# Nanobody replacements against a phosphatase-like domain protein

The target is the beta-lactamase hydrolase-like protein phosphatase-like domain-containing protein from Pseudomonadota.

Target sequence: MDIRVITPEFSAAPQIEATDLPAIADAGYKTLICNRPDGEAPDQTGSDEMAAAAKAAGLTFHLVPFAGMISPETQAAFDAVMDSAEGPVLAYCRSGTRSTTIWALSMARSTESDALISAAAGGGYDLAPMKPMMDARRG

Starting nanobody, numbered sequentially along the chain: QVQLVESGGGLVQPGGRLRLSCAASGFIFSLYSMQWYRQSPGTERELVAAIRYNGKRTDYGDSVKGRFTISRDNAKTTVYLEMNSLKPEDTATYYCSAREIRGNYWGRGTQVTVSS

Computed backbone of the complex, before any changes:
């Protein structure tokens, strides 16, 4: 498993497996978010299996799937999870890019875009192209 | 360099009040969840209160729930602990902490003594 630490409270990852979840819990994560729609790849572990494995590992699981553009409804759902989440959050999708992008847009409500871009870069995600959208979230 | 500096401790009578402050520097405060811990001699440190980086979630130890309130001011990079209805059992060194996945940052502590 390839966990990309973005901040002390948020990390992203490419697709993870149900067998990874005990180690994720042992690393201190409390909340797992899946941003990947089911069925994107033939060998993808589905969200129902991940939810069951998360519960077994003592993690809270949320499914907030999207592909392509982030609808206002999807952003609101993600914001609500982040606002109420216990402990550090790990979010995953195919590569971690969608997870890091929606996280940055959530944080942009209250955090400078350049700080978010720098944090994402620390985890290996280039969000510089998203700066205009992050700036618009300040509004 | 990360620094967490607690203040506001002291001697207070049972039933009294104190407000602790923790001034933080050396990190982007708005990205960190903050906690107060306490420790009496001969005991392990215990969590007193925690506040999420965005201020929208707080958690309290059972023994202080309803009496203590944690808050934060991100503009002043400061976290607070309002302590009401203090009891002799609250006597401890109180530590400010910033959460990290691989180990928290800690302040040096401030003493709170509740005694007649």
């Amino acid at each position: 498993m390839d966990i990309r630490v973005i901040t002390p409270e948020f990390s992203a990852a490419p697709q993870i497996e149900a067998t990874d979840l005990p180690a994720i819990a042992d690393a201190g994560y409390k909340t797992l978010i899946c941003n990947r729609p089911d069925g994107e790849a033939p060998d993808q572990t589905g969200s129902d299996e991940m939810a069951a494995a998360a519960k077994a590992a003592g993690l809270t699981f949320h499914l907030v799937p999207f592909a392509g553009m982030i609808s206002p409804e999807t952003q609101a759902a993600f914001d609500a999870v982040m606002d109420s989440a216990e402990g550090p959050v790990l979010a995953y999708c195919r590569s971690g890019t969608r997870s890091t992008t929606i996280w940055a847009l959530s944080m942009a409500r209250s955090t400078e875009s350049d700080a978010l871009i720098s944090a994402a870069a620390g985890g290996g995600y280039d969000l510089a192209p998203m700066k205009p959208m992050m700036d618009a979230r300040r509004g | 360099q990360v620094q967490l500096v607690e203040s506001g401790g002291g001697l207070v009578q049972p039933g009294g009040r104190l407000r602790l402050s923790c001034a933080a520097s050396g990190f982007i405060f708005s990205l960190y969840s903050m906690q107060w811990y306490r420790q009496s001699p001969g005991t392990e440190r215990e969590l007193v209160a925690a506040i999420r980086y965005n201020g929208k979630r707080t958690d309290y130890g059972d023994s202080v729930k309803g009496r203590f309130t944690i808050s934060r001011d991100n503009a002043k990079t400061t976290v607070y602990l309002e302590m009401n209805s203090l009891k002799p059992e609250d006597t401890a060194t109180y530590y400010c902490s910033a959460r990290e996945i691989r180990g928290n940052y800690w302040g040096r502590g401030t003493q709170v003594t509740v005694s007649s």

All structures and changes in binding here are computed by a model, not measured.

## Y53F

Q: In the binder's CDR2, Tyr53 rests against target Glu9 and Met107. Where does the Y53F mutant stand relative to the template, the best design so far?

A: Ahead in predicted binding, so it becomes the template. Phe53 keeps both contacts and adds target Met82. Removing the hydroxyl probably suits the ring to these nonpolar methionines.

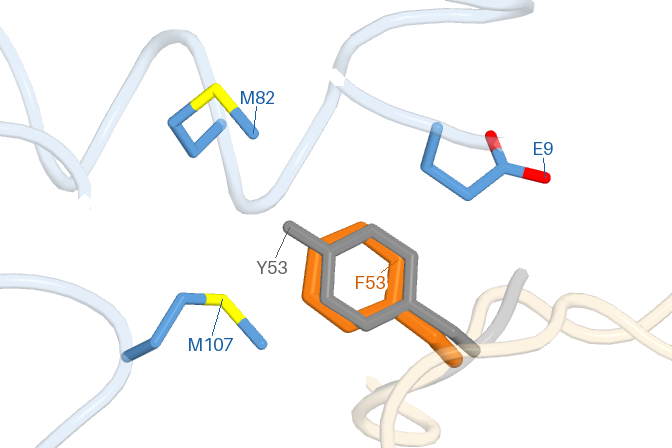
Y53F beside target Glu9, Met82 and Met107, with the old side chain gray, the new one orange and target residues blue. In every panel, a dashed line is a polar contact in that particular model; the discussion ignores those that don't recur across predictions.

## L31A

Q: Binder Leu31, in CDR1, touches target Thr7. Is binding preserved, improved or reduced following L31A?

A: Greatly reduced, the model predicts, and Leu31 stays. No reliable pose emerges, but alanine may be too small to cover this surface.

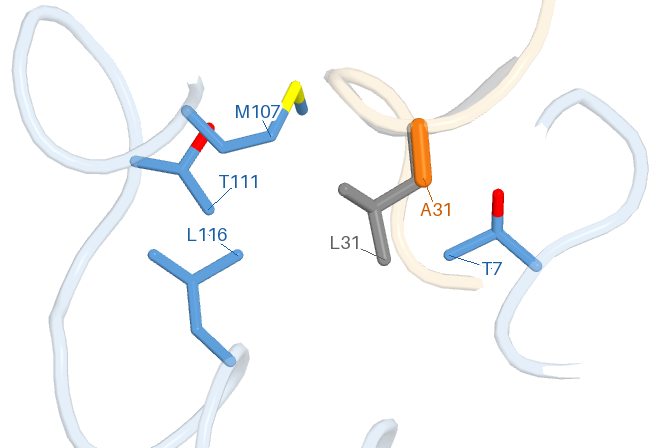
L31A with target Thr7, Met107, Thr111 and Leu116.

## R57L

Q: Binder Arg57, in CDR2, hydrogen-bonds to the target's Ser84 backbone and lies against Glu86. Would the R57L mutant bind better or worse than the template?

A: Worse, by prediction, so Arg57 remains. Leucine still meets Glu86, but its side chain cannot hydrogen-bond, a likely cause of the decline. Contacts elsewhere with target Tyr29, Met82 and Ala85 also lapse.

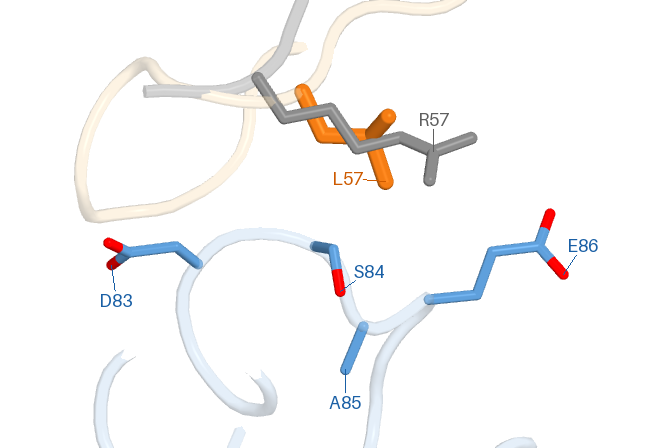
R57L near target Ser84 and Glu86.

## R99S

Q: Binder Arg99, in CDR3, forms a salt bridge with target Glu9 and touches Gly87. Claim: the R99S mutant and the template bind about equally. True or false?

A: False; predicted binding is far weaker, and Arg99 stays. Serine only grazes target Pro8 and Glu9, while CDR2 loses contacts with target Met82, Asp83 and Ala85. A short, neutral side chain cannot supply the salt bridge, which may also steady the neighboring loop.

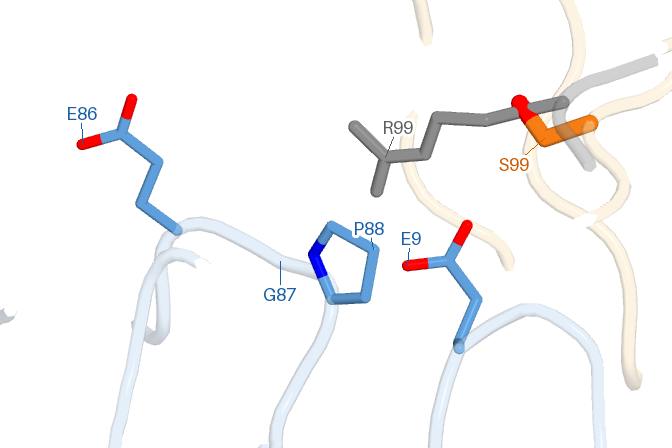
R99S with target Glu9, Glu86, Gly87 and Pro88.

## E100R

Q: Binder Glu100, in CDR3, sits against target Pro8. In which direction does E100R shift affinity?

A: Sharply downward in the model, so Glu100 is kept. Arginine makes only slight contact with Pro8. Placing a positive charge beside binder Arg99 may be unfavorable, though the contacts alone do not explain so large a drop.

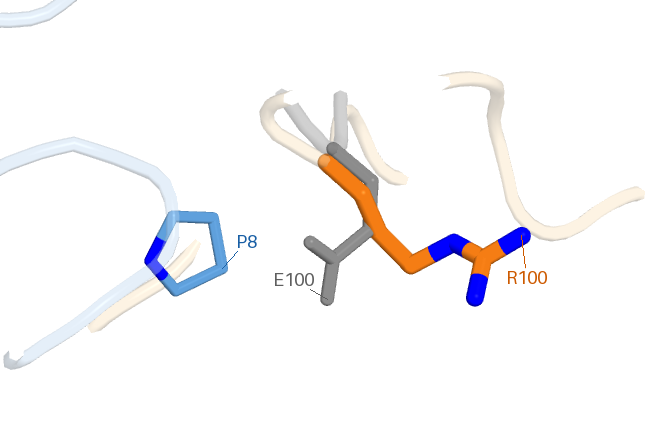
E100R beside target Pro8.

## F53V

Q: The binder's CDR2 Phe53 contacts target Glu9, Met82 and Met107. Does F53V cost us anything in binding?

A: Yes, much of the predicted binding is lost, and Phe53 remains. The mutant cannot be placed with confidence. Valine is nonpolar too, but probably lacks the ring's reach toward both methionines.

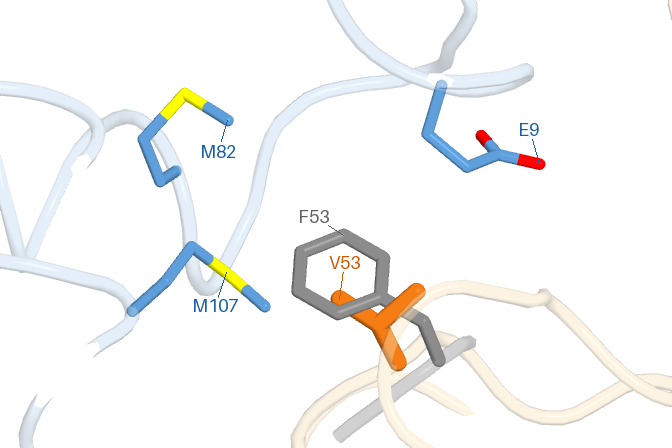
F53V with target Glu9, Met82 and Met107.

## Y32I/R52D

Q: Binder Tyr32, in CDR1, lies on target Pro8. Binder Arg52, in CDR2, pairs with target Glu9, hydrogen-bonds to the Met82 and Ala85 backbones, and leans on Ala85. Where does Y32I/R52D stand relative to the template?

A: Far behind in computed binding, and neither replacement is kept. There is no trustworthy pose. Aspartate might repel target Glu9 and isoleucine might fit Pro8 poorly, but this mutant cannot separate the effects.

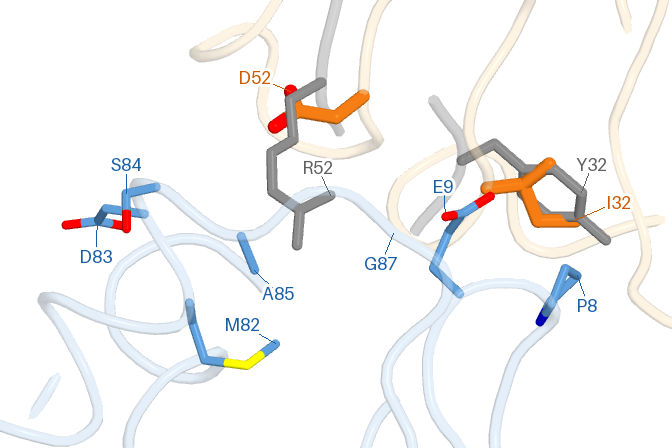
Y32I/R52D with target Pro8, Glu9, Met82 and Ala85.

## Y32L

Q: This replacement changes only binder Tyr32, the CDR1 ring against target Pro8. Is binding preserved, improved or reduced following Y32L?

A: Predicted binding is greatly reduced, so Tyr32 stays. Leucine merely brushes Pro8. Binder Leu31 trades target Thr7 for Thr111, while binder Phe27 and Arg99 gain contacts with target Pro8 and Glu9, respectively. Aromatic rings stack well on proline, and these additions apparently cannot compensate for losing the tyrosine.

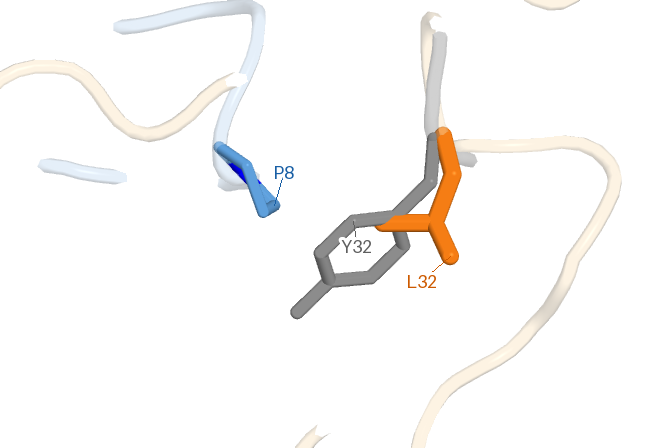
Y32L beside target Pro8.

## R52Q

Q: In CDR2, binder Arg52 engages both the target's Glu9 charge and its Met82 and Ala85 backbones. Would the R52Q mutant bind better or worse than the template?

A: Worse, the model says, and the template stands. Glutamine keeps the backbone hydrogen bonds but gives up the salt bridge and the packing against Ala85, which plausibly explains the decline in this template. Binder Ile101 also leaves target Tyr29.

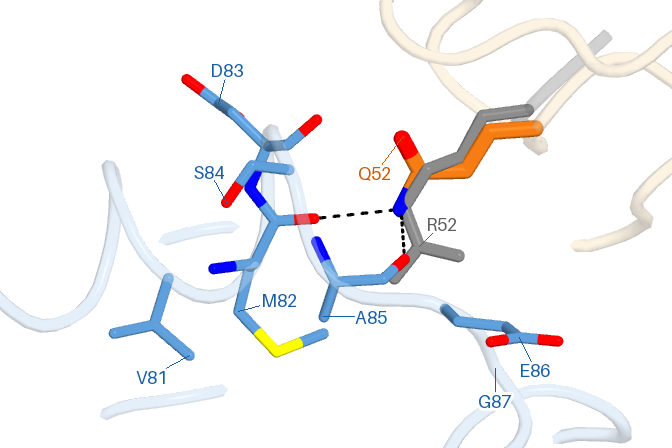
R52Q alongside target Val81 through Gly87.

## L31R/R57H

Q: The binder's CDR1 Leu31 touches target Thr7, and its CDR2 Arg57 contacts target Ser84 and Glu86. Claim: L31R/R57H and the template bind about equally. True or false?

A: False; the mutant is expected to bind far worse and is dropped. Its pose is uncertain. A charge at position 31 may be poorly accommodated, or histidine may fall short of Ser84; neither effect is isolated.

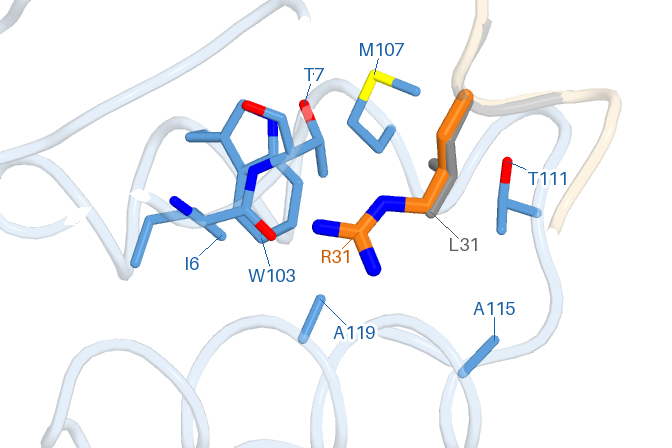
L31R, laid onto the earlier design's pose, near target Thr7, Trp103, Met107 and Ala115.

## S30R

Q: Binder Ser30, in CDR1, hydrogen-bonds to target Thr111. Which way does S30R move affinity?

A: Downward; predicted affinity drops, so Ser30 remains. Arginine bonds to the target's Ser110 backbone and rests on Ser110 and Thr111, but CDR2 loses contacts with target Met82 and Ala85. The bulkier side chain may gain its local contacts by shifting the binder.

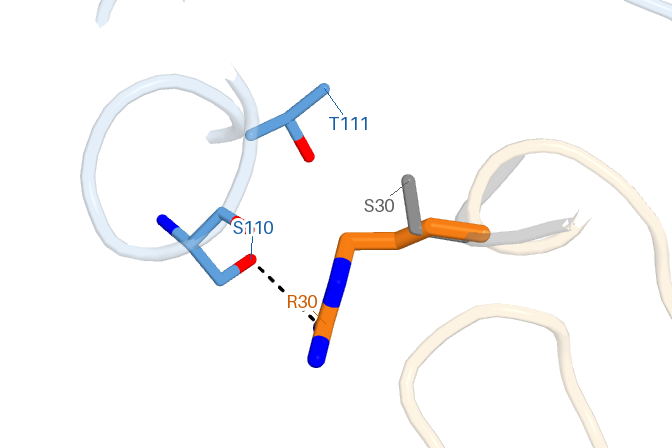
S30R with target Ser110 and Thr111.

## S33A/R52N

Q: Binder Ser33, in CDR1, hydrogen-bonds to target Glu9. Binder Arg52, in CDR2, bridges to that same glutamate and bonds to the target's Met82 and Ala85 backbones. Does S33A/R52N cost us any binding?

A: No, it gains predicted binding and becomes the template. Ala33 rests against Glu9, Asn52 hydrogen-bonds to the target's Asp83 backbone, and binder Phe53 loses touch with Glu9. The smaller pair may fit more comfortably, but the contacts do not clearly explain the gain, and neither replacement can be credited alone.

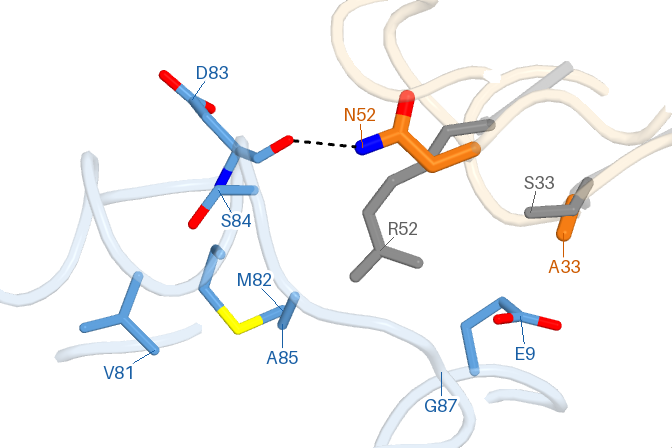
S33A/R52N with target Glu9, Met82, Asp83 and Ala85.

## N52Q

Q: The binder's CDR2 Asn52 bonds to the backbone of target Asp83. Where does N52Q stand relative to the template?

A: Far behind in modelled binding, so Asn52 stays. Glutamine bonds to the target's Ala85 backbone instead. Binder Phe53 regains target Glu9, and binder Ile28 loses target Ala115. With the amide unchanged, the extra length is the likely problem.

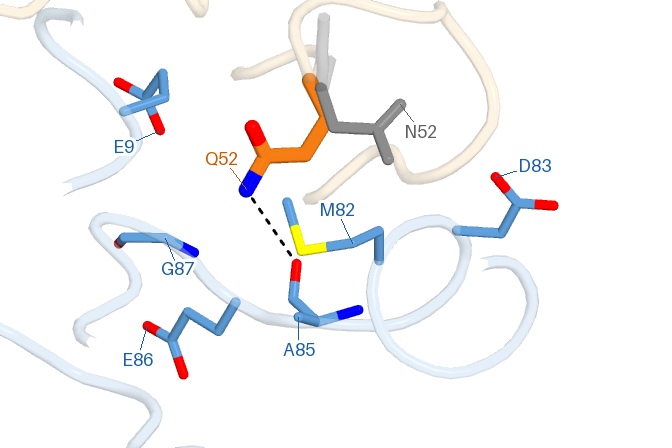
N52Q near target Glu9, Asp83 and Ala85.

## N52Y/R57N

Q: In CDR2, binder Asn52 and Arg57 bond to the backbones of target Asp83 and Ser84, respectively, and Arg57 also touches target Ala85 and Glu86. Is binding preserved, improved or reduced following N52Y/R57N?

A: Severely reduced, by prediction, and both replacements are discarded. The model settles on no dependable pose. Tyrosine may crowd the target, asparagine may lack arginine's reach, or both.

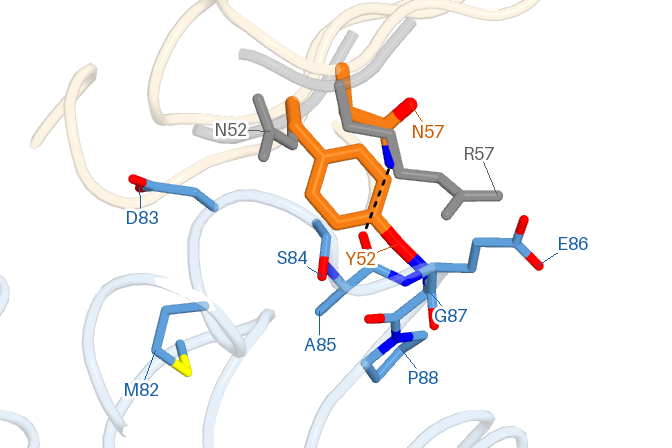
N52Y/R57N alongside target Met82 through Pro88.

## L31F

Q: Binder Leu31, in CDR1, still rests on target Thr7. Would the L31F mutant bind better or worse than the template?

A: Better, according to the model, and it becomes the template. Phe31 keeps Thr7 and reaches target Trp103, Met107, Thr111, Ala115, Leu116 and Ala119. Binder Ile28 leaves Ala115, and binder Lys56 loses its salt bridge to target Asp83. Filling a largely nonpolar pocket probably outweighs these losses, consistent with alanine's poor showing here.

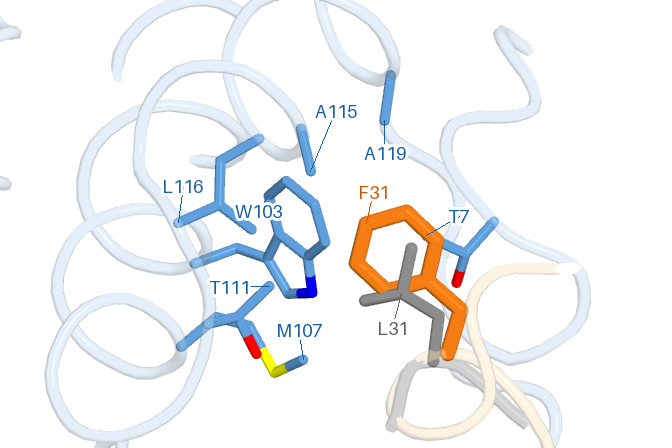
L31F among target Thr7, Trp103, Met107, Thr111, Ala115, Leu116 and Ala119.

## L31F/S33A/R52N/Y53F

The best design overall carries these replacements and is predicted to bind far better than the starting nanobody.

Final sequence: QVQLVESGGGLVQPGGRLRLSCAASGFIFSFYAMQWYRQSPGTERELVAAINFNGKRTDYGDSVKGRFTISRDNAKTTVYLEMNSLKPEDTATYYCSAREIRGNYWGRGTQVTVSS

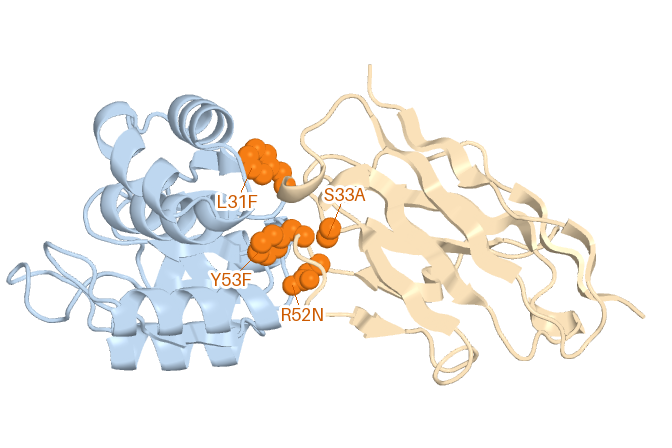
The final complex, with the target pale blue, the binder pale orange and side chains that differ from the start as orange spheres.

The predictions favor aromatic rings at three binder positions: Phe31 in the pocket around target Trp103 and Leu116, Tyr32 on target Pro8, and Phe53 against target Met82 and Met107.

Among polar contacts, they favor binder Arg99 paired with target Glu9, Arg57 reaching the target's Ser84 backbone, and a small Ser30 bonded to target Thr111. Binder Asn52, which bonds to the target's Asp83 backbone, is favored together with Ala33, and glutamate is preferred to arginine at binder position 100.

In the binder, the model argues against shrinking positions 31, 53 or 99, putting leucine at 32 or 57, putting arginine at 30, and lengthening Asn52 to glutamine.